Biochemist: A tryptophan sits in a loop at this site on the target, a MoaD/ThiS family protein from Sedimentibacter, and the binder facing it is a nanobody.

The target sequence is MITIKLNLTLIYIVGKKVIELDVKCPVSLHELISKVGLTQSEIGMIIKNGRWAPMDCIVEENDVIQLFPHLEGG

The starting nanobody is EVQLVESGGGLVQPGGSLRLSCAASGRLSSNHYRGWFRQAPGKGRELVASISISSGFTYYPDSVEGRFTISRDNAKRMVYLQMNSLRAEDTAVYYCAAVEYSYDGSYTQYWGQGTQVTVSS

How should I read the structures and outcomes?

Structural biologist: All are computed, not measured, and each effect comes from comparing predicted interfaces. Numbering runs sequentially along each chain, without an antibody scheme. The tryptophan is the target's W52, initially met by the binder's F37, S50, A97, V99 and Y107. Nearby, the binder's F57 and Y59 cover the target's F68.

Biochemist: The first candidate is Y107K, in CDR3. The tyrosine lies against the target's W52, A53 and P54. What happens?

Structural biologist: Computed binding goes down, and the model cannot place the binder with confidence. A charged lysine probably suits this largely nonpolar patch poorly.

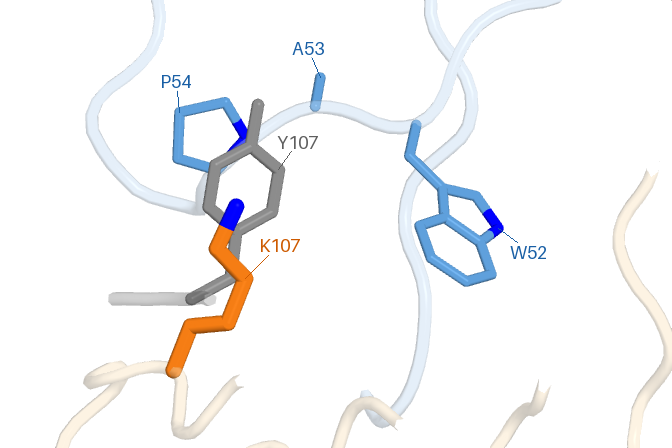
Y107K beside the target's W52, A53 and P54, with the old side chain gray, the new one orange and target residues blue. Each close-up shows one of several predicted models, with close polar atoms joined by dashes; the text goes by what most predictions agree on, which may be fewer bonds.

Biochemist: What about Y107M at that same patch, together with Q109E? The CDR3 glutamine only grazes the target's W52.

Structural biologist: The pair is predicted to be tolerated, without a gain. M107 covers the same patch, and E109 remains peripheral. Methionine seems able to stand in for the ring, but we keep the starting design.

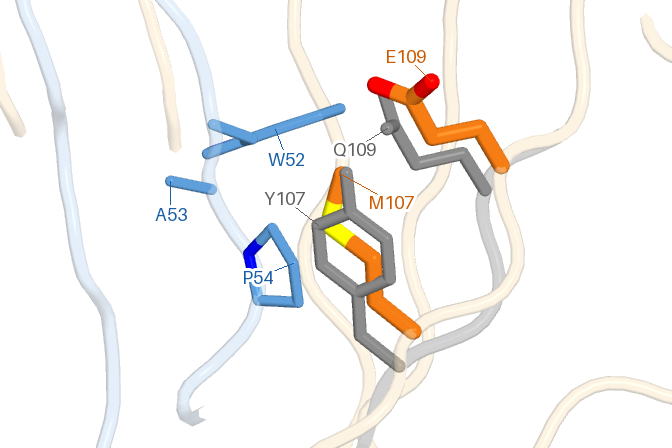
Y107M and Q109E with the target's W52, A53 and P54.

Biochemist: And G35V, in CDR1, where the glycine just brushes the target's W52?

Structural biologist: That candidate is less likely to bind, by the model, and its placement is uncertain. Valine may fill space that the tryptophan needs.

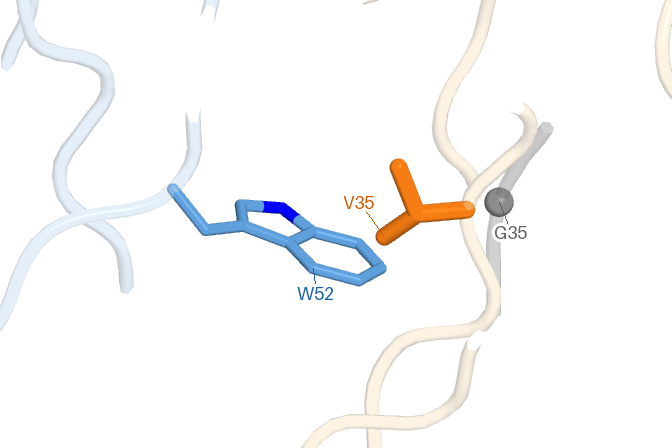
G35V laid onto the earlier design's pose, near the target's W52.

Biochemist: Next, Y33W with V99F. In CDR1, Y33 rests on the target's G44 and M45; in CDR3, V99 touches its W52.

Structural biologist: The predicted effect is negative, with no reliable arrangement of the complex. Both replacements add bulk, so crowding is plausible, though I cannot assign it to either.

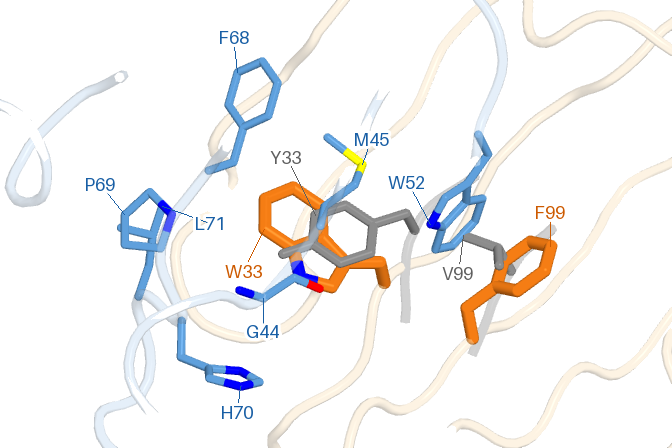
Y33W and V99F amid target residues including G44, M45 and W52.

Biochemist: Suppose Y33F comes with Y101S. Both tyrosines touch the target's M45, and Y101, in CDR3, hydrogen-bonds to the backbone of its I46 and A53.

Structural biologist: This is predicted to be damaging, and the docking is again unresolved. Losing the ring at 101 could leave a gap, but the missing hydroxyl at 33 might also matter.

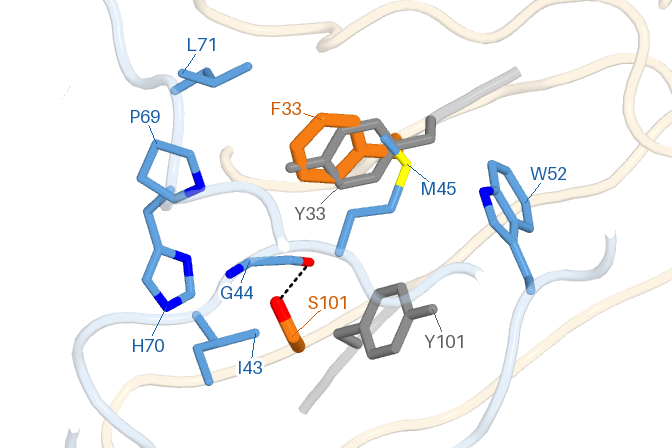
Y33F and Y101S near the target's G44, M45 and W52.

Biochemist: How does S55A fare? That CDR2 serine leans on the target's L71.

Structural biologist: Computed binding is essentially unchanged. Alanine keeps the contact, suggesting the hydroxyl is dispensable. Some contacts shift elsewhere, but the starting sequence remains the best design so far.

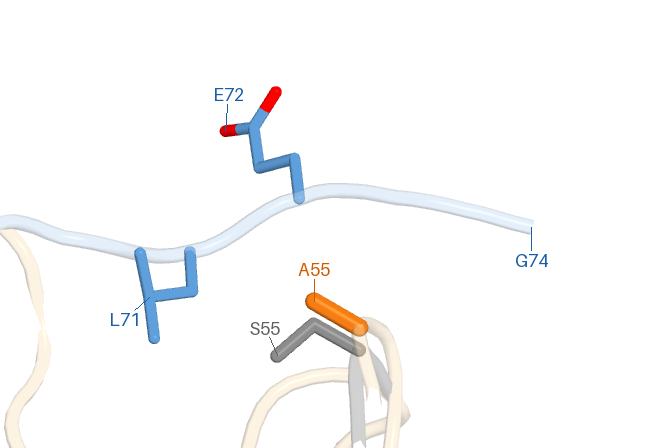
S55A beside the target's L71, E72 and G74.

Biochemist: Then S102G, at a CDR3 position with no consistent target contact?

Structural biologist: Computed binding goes up, making this the best design so far. Glycine only skims the target's H70, which explains little. Elsewhere, the binder's Y101 gains contact with the target's G44, and its L47 shifts from the target's I47 to W52. Added backbone freedom may help the loop settle.

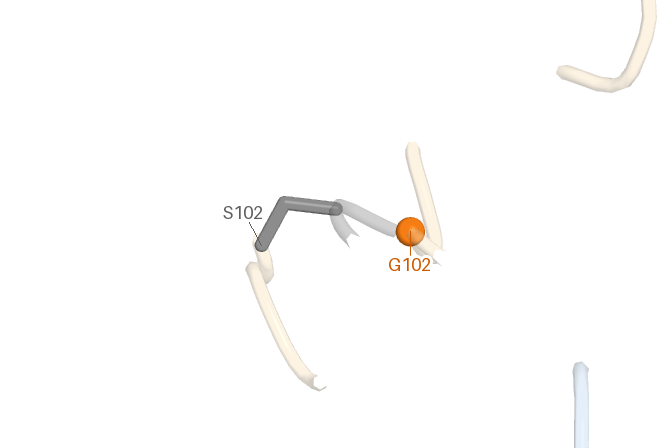
S102G, with no target residue close enough to be drawn.

Biochemist: Building on that, V99A with Y101F. V99 touches the target's W52, while Y101 lies along its G44, M45, I46 and A53, still making those backbone hydrogen bonds.

Structural biologist: The pair is predicted to be advantageous, and both carry forward. A99 still meets W52. F101 gives up the hydrogen bonds and contacts G44, M45, I46 and now W52, which the binder's Y33 also reaches. Tighter nonpolar enclosure of the tryptophan may be responsible, though this candidate cannot separate the replacements.

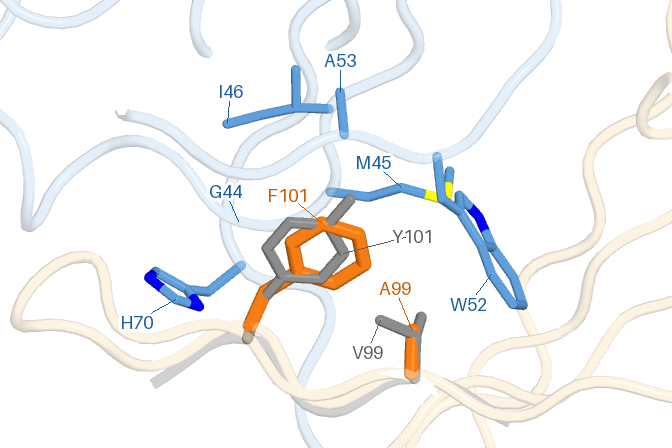
V99A and Y101F with the target's G44, M45, I46 and W52.

Biochemist: Now S52H, at the binder's own position 52 in CDR2. The serine hydrogen-bonds to the backbone of the target's L71.

Structural biologist: By the model, it is more likely to bind, and it becomes the best design so far. Histidine lies against L71 in place of that bond. Its broad ring may cover the leucine well enough to outweigh losses elsewhere, including the bond from the binder's N31 to the target's E72.

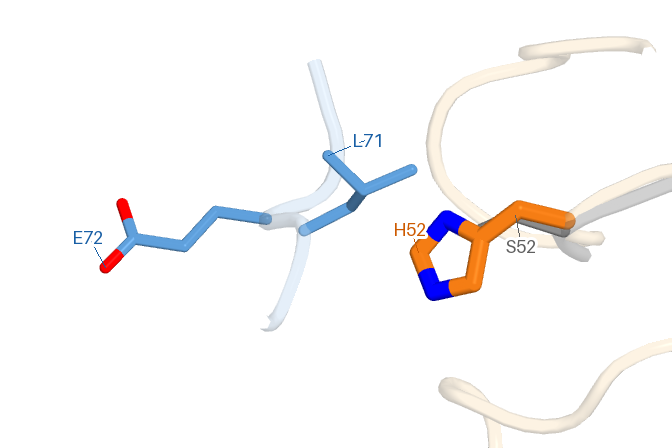
S52H beside the target's L71 and E72.

Biochemist: What of S54G? This CDR2 serine now sits lightly against the target's terminal G73 and G74.

Structural biologist: The predicted effect is neutral, so serine stays. Glycine makes a backbone hydrogen bond with G74, but a bond to a presumably mobile tail may be worth little.

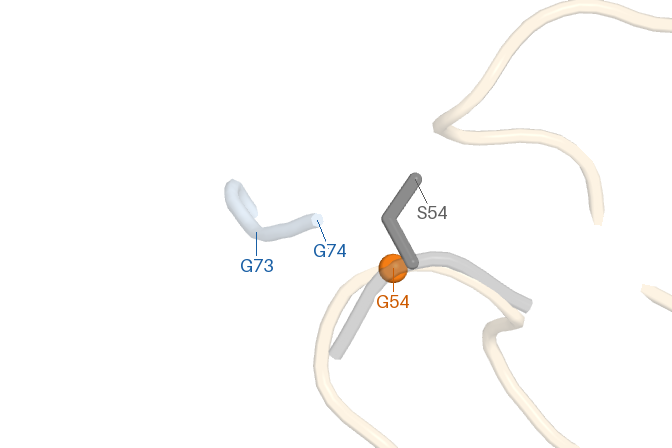
S54G with the target's G73 and G74.

Biochemist: And H52V, replacing the binder's histidine that rests on the target's L71?

Structural biologist: Computed binding drops, so histidine stays. Valine still touches L71, and the binder's S54 and S55 gain hydrogen bonds to the target backbone. The contacts don't explain the decline; perhaps a flat ring fits better than a short, branched side chain.

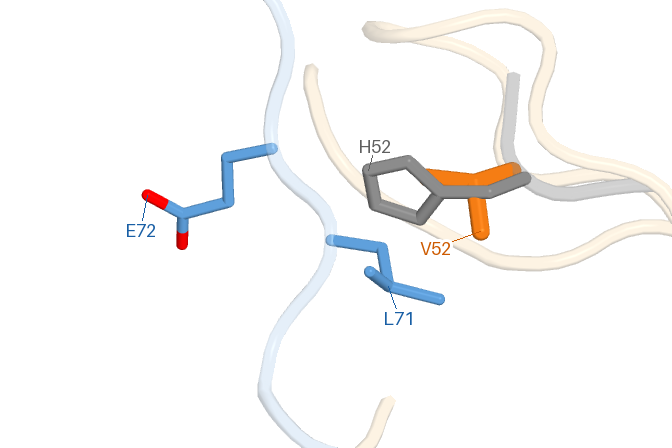
H52V beside the target's L71 and E72.

Biochemist: What does Y33L do? The tyrosine currently bridges the target's M45 and W52.

Structural biologist: It is predicted to be severely damaging. Leucine reaches the same residues, so the contacts alone give no reason. I infer that tyrosine's shape fills this space better. The earlier aromatic substitutes came with other replacements, so we cannot say whether just any ring would do.

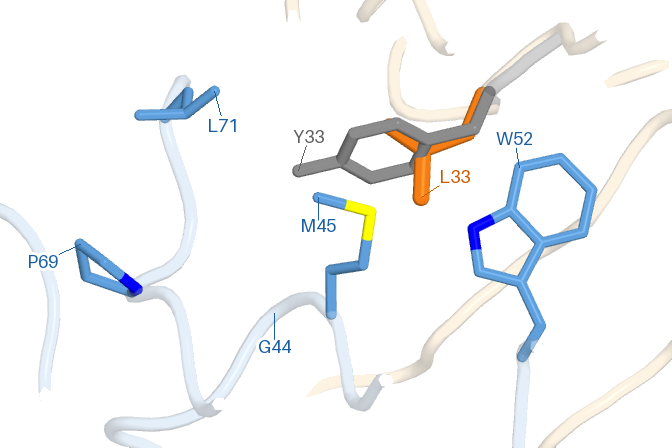
Y33L among the target's G44, M45, W52, P69 and L71.

Biochemist: Consider F101Y with Y103E. F101 touches the target's G44, M45, I46 and W52, and Y103, also in CDR3, rests against its S41 and H70.

Structural biologist: Computed binding falls sharply. Y101 recovers its backbone hydrogen bonds but loses much of the packing, and E103 finds no lasting partner. The binder's D104 also loses its backbone bond to the target's Q40. Either replacement could be unsettling CDR3.

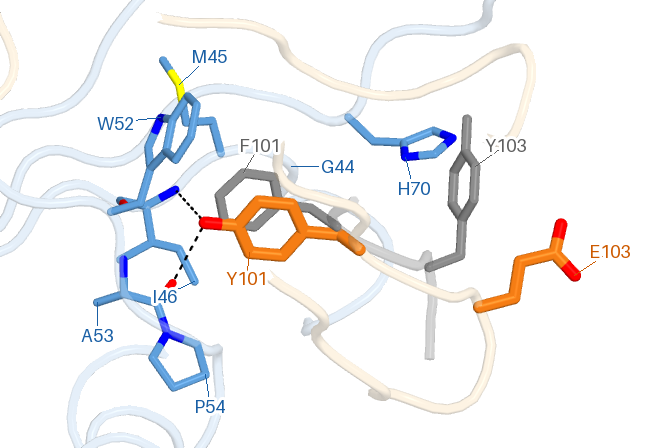
F101Y and Y103E with target residues including M45, I46, W52 and H70.

Biochemist: And F101Y alone, from the same starting contacts?

Structural biologist: The predicted effect is negative, though milder, and F101 stays. Tyrosine bonds to the backbone of the target's I46 and A53, but neither it nor the binder's Y107 now packs against W52. Those bonds apparently don't repay the lost packing. This supports phenylalanine's own contribution and suggests that Y103E caused additional harm in the pair.

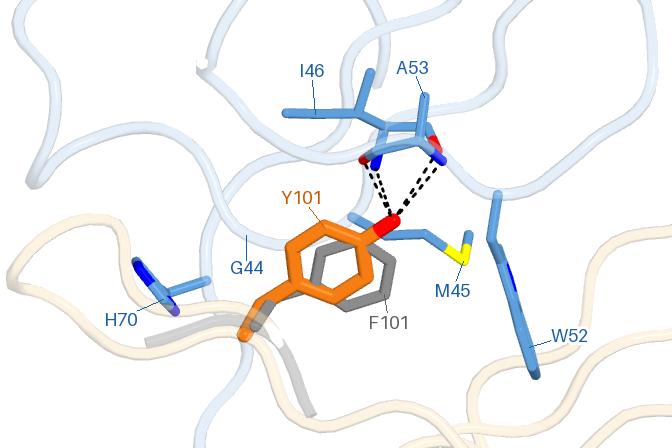
F101Y with the target's G44, M45, I46, W52 and A53.

Biochemist: How about G105D, where the CDR3 glycine makes only glancing contact with the target's Q40 and M55?

Structural biologist: It is predicted to be tolerated, with no advantage, and isn't kept. Aspartate hydrogen-bonds to the target's H30 and fits against Q40 and M55, while the binder's D104 loses its backbone bond to Q40. The gains and loss may cancel.

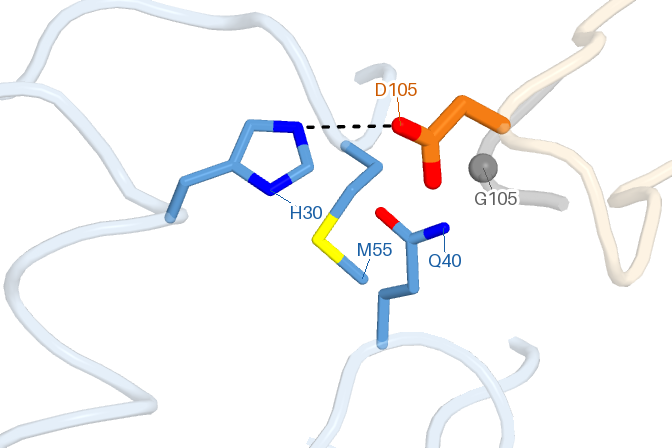
G105D with the target's H30, Q40 and M55.

Biochemist: What about Y107M by itself on the best design so far? The tyrosine still covers the target's W52, A53 and P54.

Structural biologist: Computed binding goes up, and we keep it. Methionine covers the same patch, and the binder's G105 regains a backbone hydrogen bond with the target's M55. A flexible nonpolar side chain may let the loop seat better. Its earlier neutral showing involved Q109E and a different background, either of which could account for the difference.

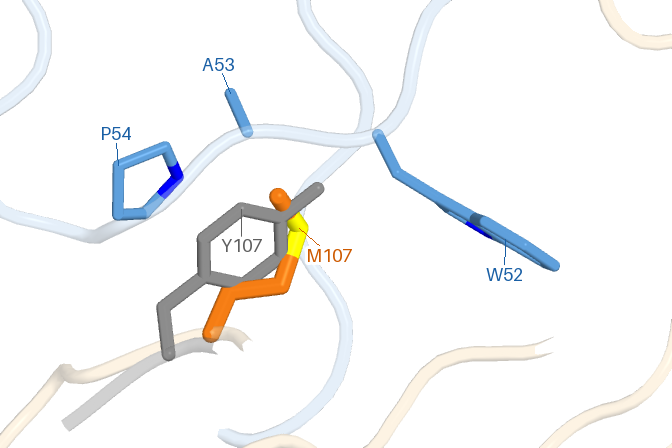
Y107M with the target's W52, A53 and P54.

Biochemist: Which design comes out best overall?

Structural biologist: That last candidate, carrying S52H, V99A, Y101F, S102G and Y107M. Its computed binding is far above the start's, and its interface is confidently predicted.

Its sequence is EVQLVESGGGLVQPGGSLRLSCAASGRLSSNHYRGWFRQAPGKGRELVASIHISSGFTYYPDSVEGRFTISRDNAKRMVYLQMNSLRAEDTAVYYCAAAEFGYDGSMTQYWGQGTQVTVSS

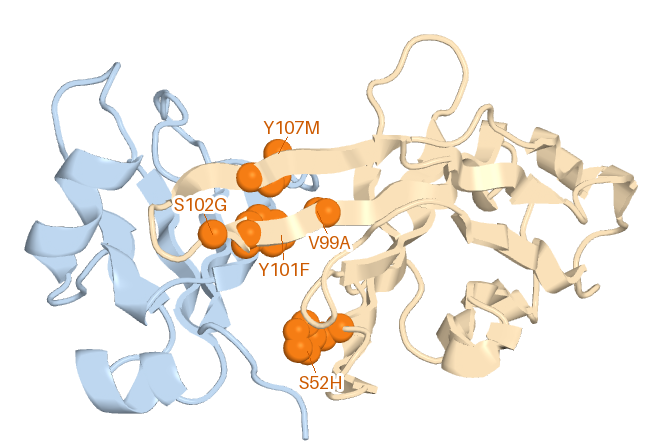
The whole final complex, with the target pale blue, the binder pale orange and side chains that differ from the start as orange spheres.

Biochemist: So what does this target want from a binder?

Structural biologist: The predictions favor a close, mostly nonpolar enclosure for the target's W52, formed by the binder's Y33, F37, L47, A97, A99, F101 and M107. They favor tyrosine at 33, phenylalanine at 101, methionine at 107 and small residues at 35 and 99, although A99 is never assessed alone. In the rest of CDR3, they favor glycine at 102 and retaining Y103 against the target's S41 and H70.

In CDR2, histidine at 52 suits the target's L71, while 54 and 55 accept smaller residues. The binder's F57 and Y59 cover the target's F68 from start to finish, but no candidate varies them.

The predictions argue against lysine at 107, valine at 35 or 52, leucine at 33 and probably glutamate at 103. Extra hydrogen bonds bring no dependable gain in computed binding here, least of all when they cost packing around the tryptophan.